Designing a nanobody against shikimate kinase

A surface that mixes greasy side chains with charges of both signs poses a chemical problem: a binder must cover the nonpolar patches without stranding the charges beside them. This largely helical site on shikimate kinase from Candidatus Lambdaproteobacteria is such a surface. All structures and effects here come from computation on the interface, not from experiment.

Target: MNVVLVGFMASGKSSVGKRVARRLGYSFLDTDHFIEAELGCTISEIFAIQGEPYFRMLETRLLQNLPRLENHVIATGGGIVTTPGNMELLKRIGVVVFLNAEREDIISRLERDTRRPMVQGGDLRERVTTLLDKRLPLYREADVIVNTAGCSVNQTASEVLRQVARRLPELPLHATSRGARTRRGTRTDAAAPAESP

Starting nanobody: QVQLVESGGGLVQPGGSLRLSCAASGFTLSDYVNSWVRQAPGEGFEWVSSINIGGRTYDGDSAKGRFTTSRDDAKNTLYLQMSNLQPEDTGVYYCATQEGYGYYLSDASWGQGTQVTVSS

Predicted complex (target, then binder):
Amino acid sequence: MNVVLVGFMASGKSSVGKRVARRLGYSFLDTDHFIEAELGCTISEIFAIQGEPYFRMLETRLLQNLPRLENHVIATGGGIVTTPGNMELLKRIGVVVFLNAEREDIISRLERDTRRPMVQGGDLRERVTTLLDKRLPLYREADVIVNTAGCSVNQTASEVLRQVARRLPELPLHATSRGARTRRGTRTDAAAPAESP
Amino acid sequence: QVQLVESGGGLVQPGGSLRLSCAASGFTLSDYVNSWVRQAPGEGFEWVSSINIGGRTYDGDSAKGRFTTSRDDAKNTLYLQMSNLQPEDTGVYYCATQEGYGYYLSDASWGQGTQVTVSS
């Protein structure tokens, strides 16, 4: 069985996903990094050279090959849900979890990310708000919604495990209880959105 | 505000040719990457080709040697010249473009599509 994470960029999908995978004894796959490795270039380069529709096609092709995968946590790119039919493919792969991060947390993380100079500028807030509002209904089609506000990576991972366990009753109980020490801790390890698109 | 309107589709015999047009309004095509995408009946979307800001074109495997993508900046129009059409090229052809946001914050705009049918 697989766990699939969806959500906006800088929502912590890779950080949370790696923690969830470790606690389940599952393998971890990031769809963006997989595509980058396969093509030998960054997503920024793909968008600038072949464009977004080409990248969305690569995402869908990857999803079509994943249903035979087992015991994986899969972090997906922030726009993967926008392609018609992809949410259905994701649900065939595993339990789809939406990591619902606050807009202000997303903006804060993107402002600190110097590796993406095109997301820096006077209109970052407007761009995030517009795109997040467009995508939110699509993310909410996920099987499970996990709110990340006020939660550390560990607290978010514990909540993901708790919610997924209700759908996968054979899941080890120790995996669902680990890392639930504090729910209101500072979100320091979620400040690095390096593994989002 | 942003609109893309495809035209030029129709019924052709195998081996025939068509030229598709995509007229843009509300933005300048040459400021962004523009793409042709198609969808065969019962299939997912297939990327056909792209033209970047600098005017360089990139072709998918289905387009190489048969289709030519061009852009007329004065008319703000994208073209797809298709030749040697085969039944496998049947589908709805869409143009798409990124609206000038950063590439991670981009959401492509799509036209409504034009039908191309290749049959004897």

Numbering is sequential along each chain, not by an antibody scheme. Every substitution is in the nanobody, and each trial is compared with the current lead, initially the starting design.

Trial 1. What does A96K+Y101D+G102R do to CDR3? Prediction: it strongly destabilizes the complex. In the lead, A96 grazes target P53, Y101 rests on target R127, and G102 has no steady partner. The variant cannot be placed reliably, so the cost of each new charge is unknown.

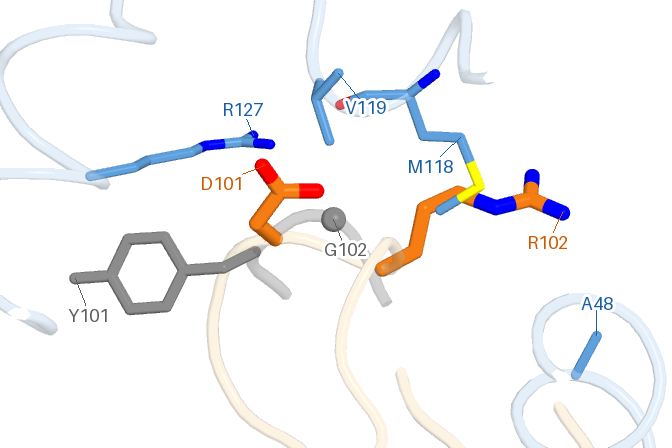
G102R and Y101D, overlaid on the earlier pose near target M118 and R127, with old side chains gray, new ones orange and target residues blue. Each close-up shows one of several predicted models, with close polar atoms joined by dashes; a bond that most other predictions lack is treated as absent in the text.

Trial 2. How does Q98D+Y101S+D107I in CDR3 fare? Prediction: the modelled interaction gets weaker. D98 keeps the glutamine's hydrogen bond to the backbone of target E52 but brings a negative charge beside that acid. S101 gives up target R127, and I107 trades a salt bridge with target K134 for packing on R127 and T130. Repulsion and the lost ion pair may both contribute.

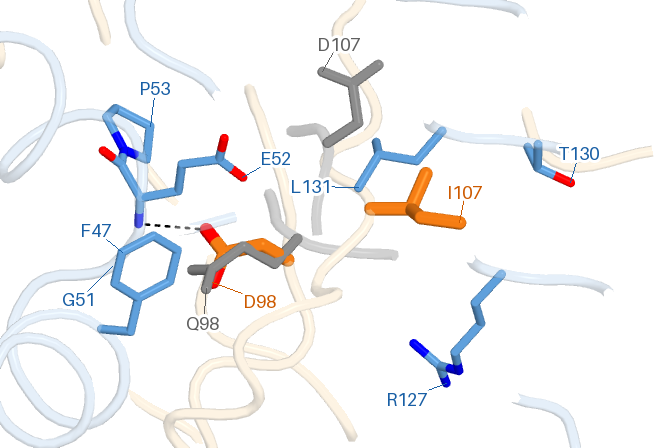
Q98D and D107I with target E52, R127, T130 and L131.

Trial 3. What follows from S50G in CDR2? Prediction: the substitution is harmful. Serine packs against target Q50 and hydrogen-bonds to its backbone, while glycine does neither. Nanobody Q98 also loses touch with target G51. This small hydroxyl appears to be a useful anchor.

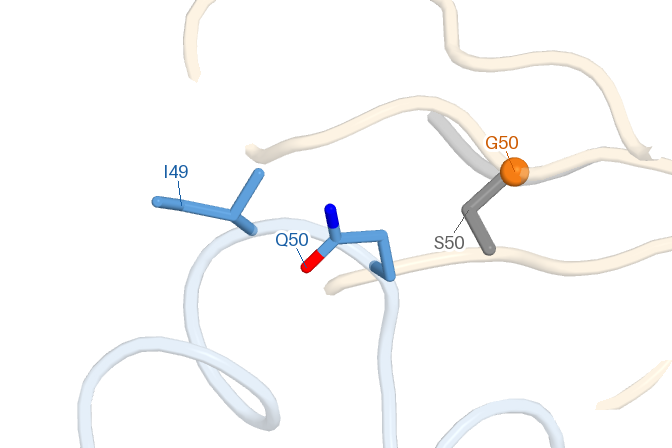
S50G beside target I49 and Q50.

Trial 4. What happens with Y101E in CDR3? Prediction: it is harmless, but no improvement. The tyrosine's packing on target R127 gives way to a glancing contact with target M118, and the glutamate forms no salt bridge. The ring seems dispensable, so the lead stays.

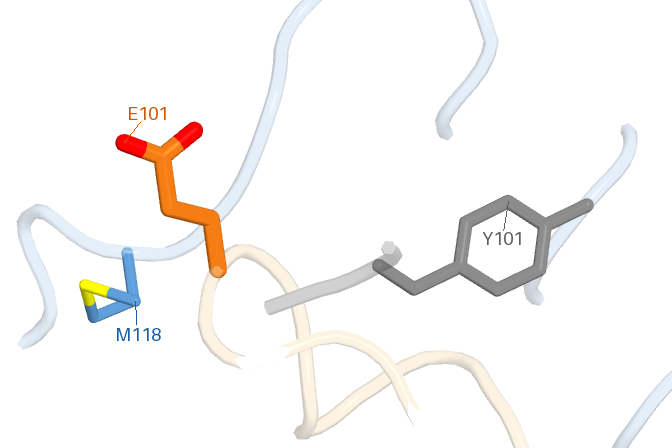
Y101E near target M118, with the old binder overlaid on the new pose.

Trial 5. What comes of S50L+Y58V+G102W, spanning CDR2 and CDR3? Prediction: the complex is greatly destabilized. Leucine lacks the hydroxyl of S50, valine replaces a ring lying on target I49 and Q50, and tryptophan adds bulk where there was no side chain. No dependable pose emerges to separate these effects.

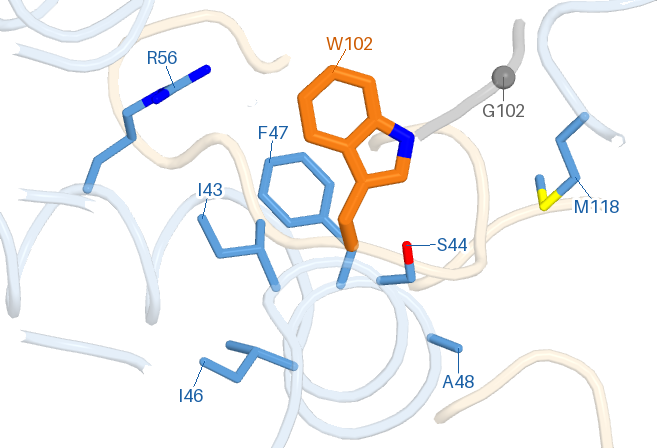
G102W overlaid on the earlier pose, near target F47, A48 and M118.

Trial 6. What is the effect of E99D in CDR3? Prediction: it stabilizes the complex. The glutamate has no steady partner, whereas the aspartate forms a salt bridge with target R127. One methylene less probably positions the same charge better. This variant becomes the current lead.

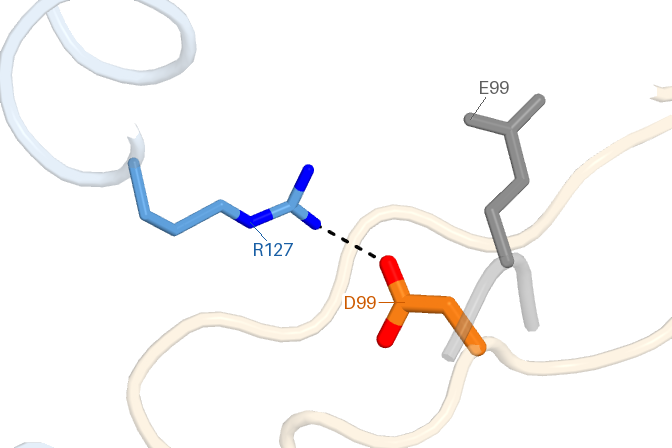
E99D with target R127.

Trial 7. How does V33I+S106G, in CDR1 and CDR3, compare? Prediction: the modelled interaction weakens. Isoleucine touches target A48 and G51 just as valine does. G106 keeps a backbone hydrogen bond to target R135 but loses the serine's bond to target E52 and its packing on F47. Those losses, or a looser loop, may be responsible, though neither substitution is tested alone.

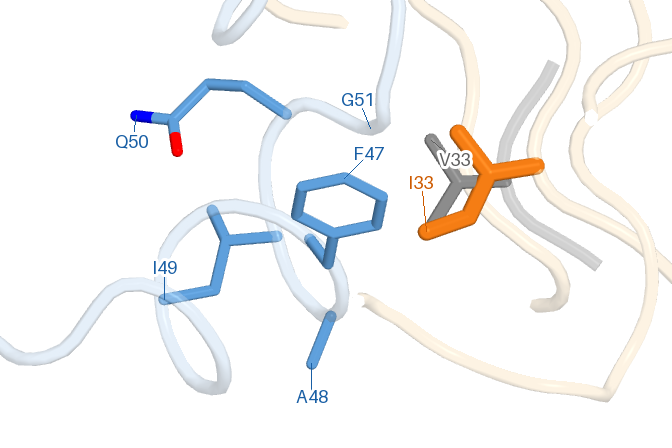
V33I beside target A48 and G51.

Trial 8. What does G100P+Y103F+D107E do in CDR3? Prediction: the combination is very harmful. Proline restricts a glycine with no steady contact, phenylalanine removes the hydroxyl from a ring lying on target I43 and F47, and glutamate lengthens the acid paired with target K134. With no trustworthy pose, contacts cannot explain the result.

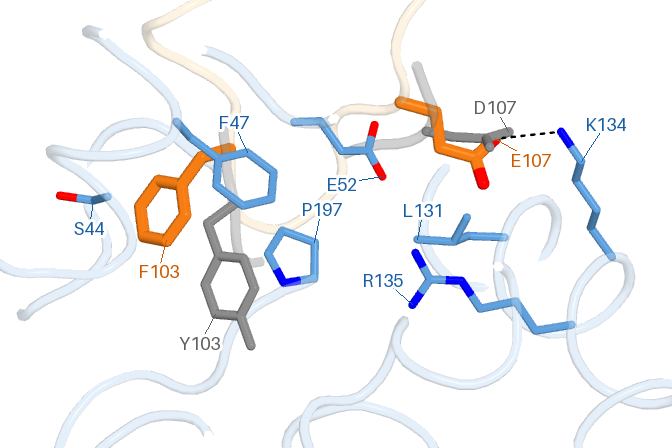
Y103F and D107E with target F47, K134 and R135.

Trial 9. What results from Y58T+G102Y, in CDR2 and CDR3? Prediction: the modelled interaction gets stronger. T58 only brushes target I49 and Q50, where tyrosine packs. Y102, however, lies along the target loop at P117, M118 and V119 and hydrogen-bonds to the M118 backbone, which glycine scarcely reaches. This new surface is the likelier source of the gain. Both substitutions enter the current lead.

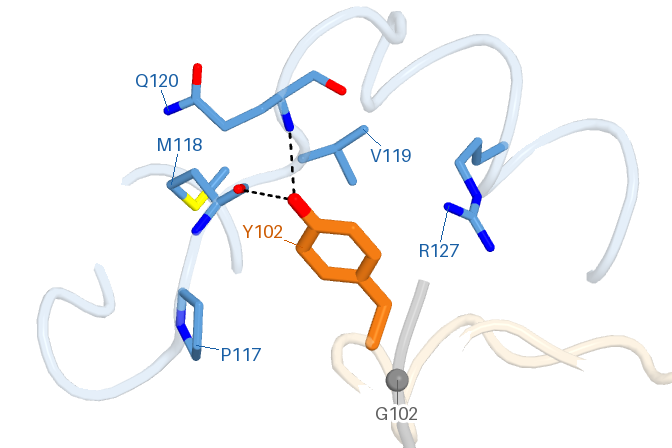
G102Y with target P117, M118 and V119.

Trial 10. How does T58D+G100L+Y101R, in the same two loops, perform? Prediction: it destabilizes the complex. D58 gains a hydrogen bond to target Q50, L100 packs on target F47 and A48, and R101, like the tyrosine in this lead, has no steady partner. Meanwhile nanobody Y102, Y103 and S106 lose packing on target M118, I43 and F47, respectively. The new contacts may come at the expense of the loop's overall fit.

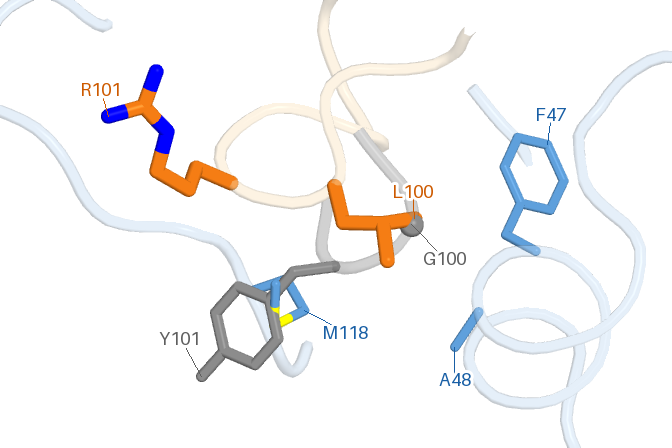
Y101R and G100L near target F47, A48 and M118, with the old binder overlaid on the new pose.

Trial 11. What follows from G100A+Y101F+L105S in CDR3? Prediction: the modelled interaction becomes much weaker. Positions 100 and 101 make no steady contact before or after. Leucine 105 packs on target R127 and L131, whereas serine hydrogen-bonds to R127 but leaves L131. Nanobody Y102 and S106 also lose contacts. A small polar group is probably a poor replacement for leucine here, although it is not tested alone.

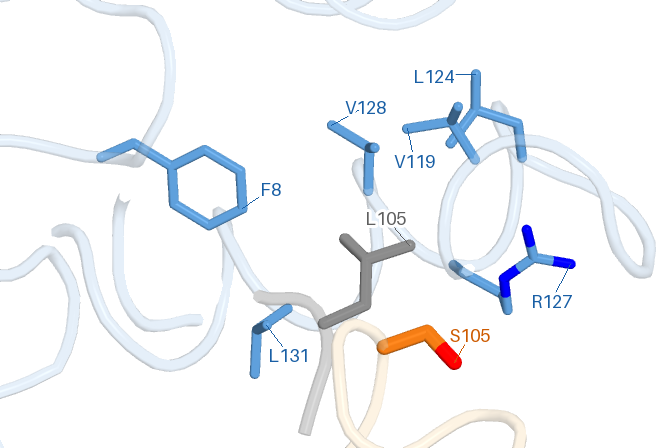
L105S among target L124, R127, V128 and L131.

Trial 12. What is the effect of T58S+G100P+D107E, in CDR2 and CDR3? Prediction: the combination is helpful. Position 58 stays at the margin, while P100 gains packing on target A48 and may stiffen the loop. The longer E107 forms salt bridges with both target K134 and R135, where aspartate reaches only K134. The gain comes despite E107 lying near target E52 and nanobody S106 losing its bond to that acid. All three enter the current lead. Two also appear in trial 8, which casts suspicion on Y103F there, though the backgrounds differ.

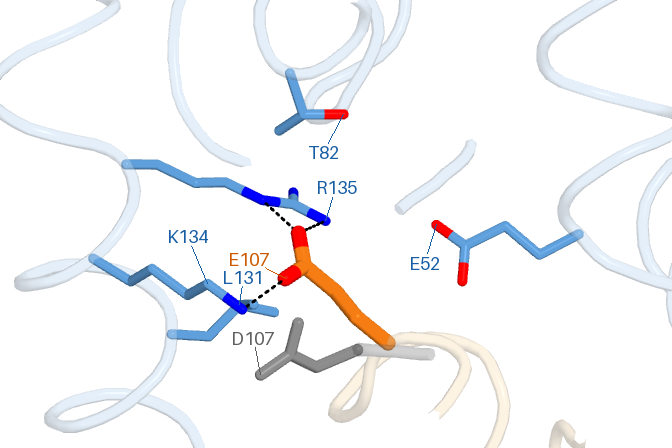
D107E with target E52, L131, K134 and R135.

Trial 13. What comes of S35W+Y103S, in CDR1 and CDR3? Prediction: the pair is severely destabilizing. A large ring replaces a serine that skims target Q50 and P53, while the ring lying on target S44, F47 and P197 is removed. Crowding and lost packing are both plausible, but there is no reliable pose to check.

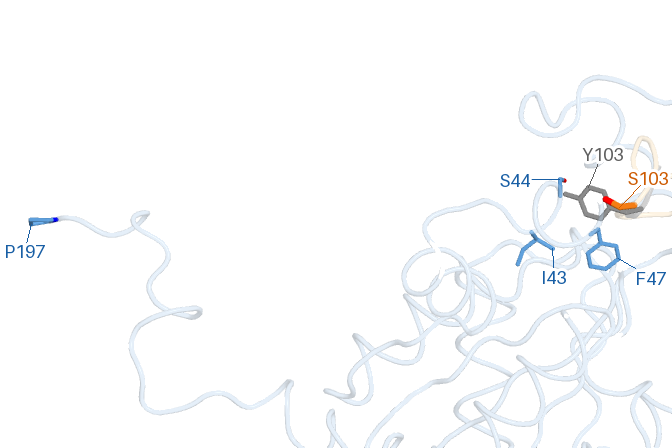
Y103S with target S44, F47 and P197.

Trial 14. How does L29Q+S106D, in CDR1 and CDR3, fare? Prediction: the modelled interaction is essentially unchanged. Position 29 has no steady target contact in either form. D106 turns a light touch into a salt bridge with target R127, but nanobody Q98 loses packing on target F47. These changes may cancel, and the lead stays.

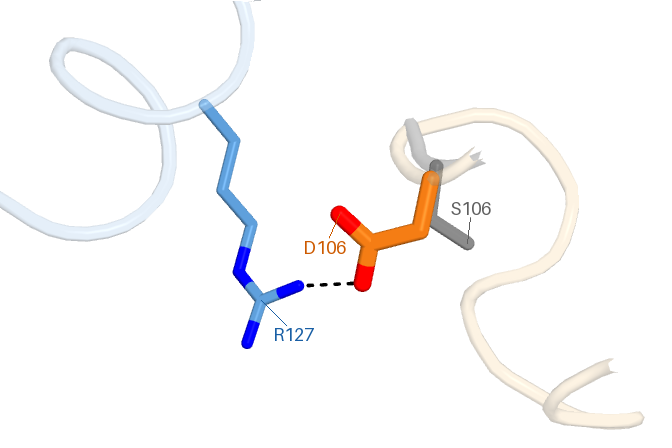
S106D with target R127.

Trial 15. What does L105F+A108V do in CDR3? Prediction: it is highly harmful. F105 keeps the leucine's contacts with target L124 and R127 and adds V128. V108 still touches target E52 but loses the alanine's backbone hydrogen bond to it. Nanobody E107, between them, loses its contacts with target L131 and R135. Extra bulk at either position may displace this stretch of the loop.

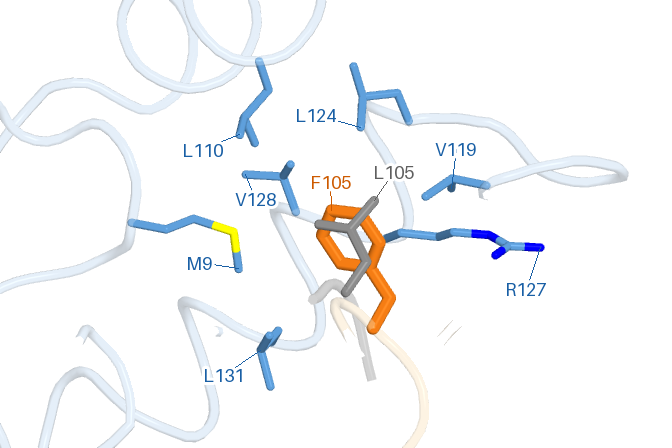
L105F among target L124, R127 and V128.

The best design is the lead from trial 12, carrying Y58S+E99D+G100P+G102Y+D107E. Its interface is modelled with confidence, and the complex is predicted to be far more stable than the starting one.

Final nanobody: QVQLVESGGGLVQPGGSLRLSCAASGFTLSDYVNSWVRQAPGEGFEWVSSINIGGRTSDGDSAKGRFTTSRDDAKNTLYLQMSNLQPEDTGVYYCATQDPYYYYLSEASWGQGTQVTVSS

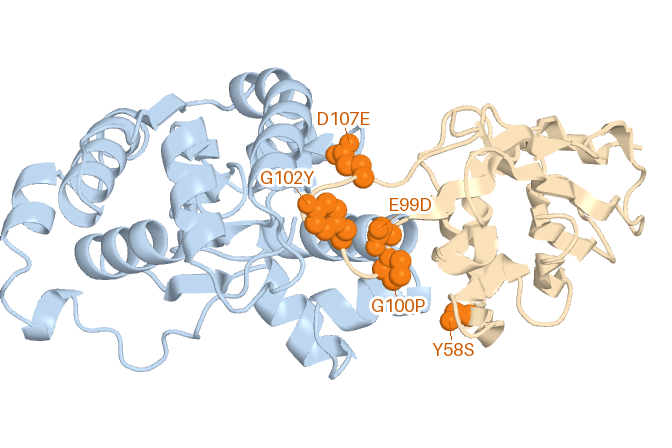
The whole final complex, with the target pale blue, the nanobody pale orange and side chains that differ from the start as orange spheres.

For this target, the predictions favor a CDR3 that combines aromatic packing with well-placed acids. In the final model, nanobody Y103 covers target S44 and F47, Y104 meets target M9, R116 and V119, and L105 rests on target L124 and R127. Nanobody Y102 now leans on R127, and P100 touches target A48. Glutamate at 107 reaches target K134 and R135. Aspartate is preferred over glutamate at 99, although its salt bridge is not evident in the final model.

Across the site, the predictions favor S50 for its hydrogen bond to the target Q50 backbone and A108 for its backbone bond to target E52. Framework W47, never varied, covers target P53, Y54 and M57. Position 58 can be small, and 101 tolerates glutamate in the starting design.

The clearest thing to avoid is removing the serine side chain at 50. Combined substitutions also argue, less firmly, against an acid at 98, extra bulk at 35 or 108, and replacing Y103 or L105. An added contact does not by itself improve the prediction, particularly when neighboring residues lose theirs.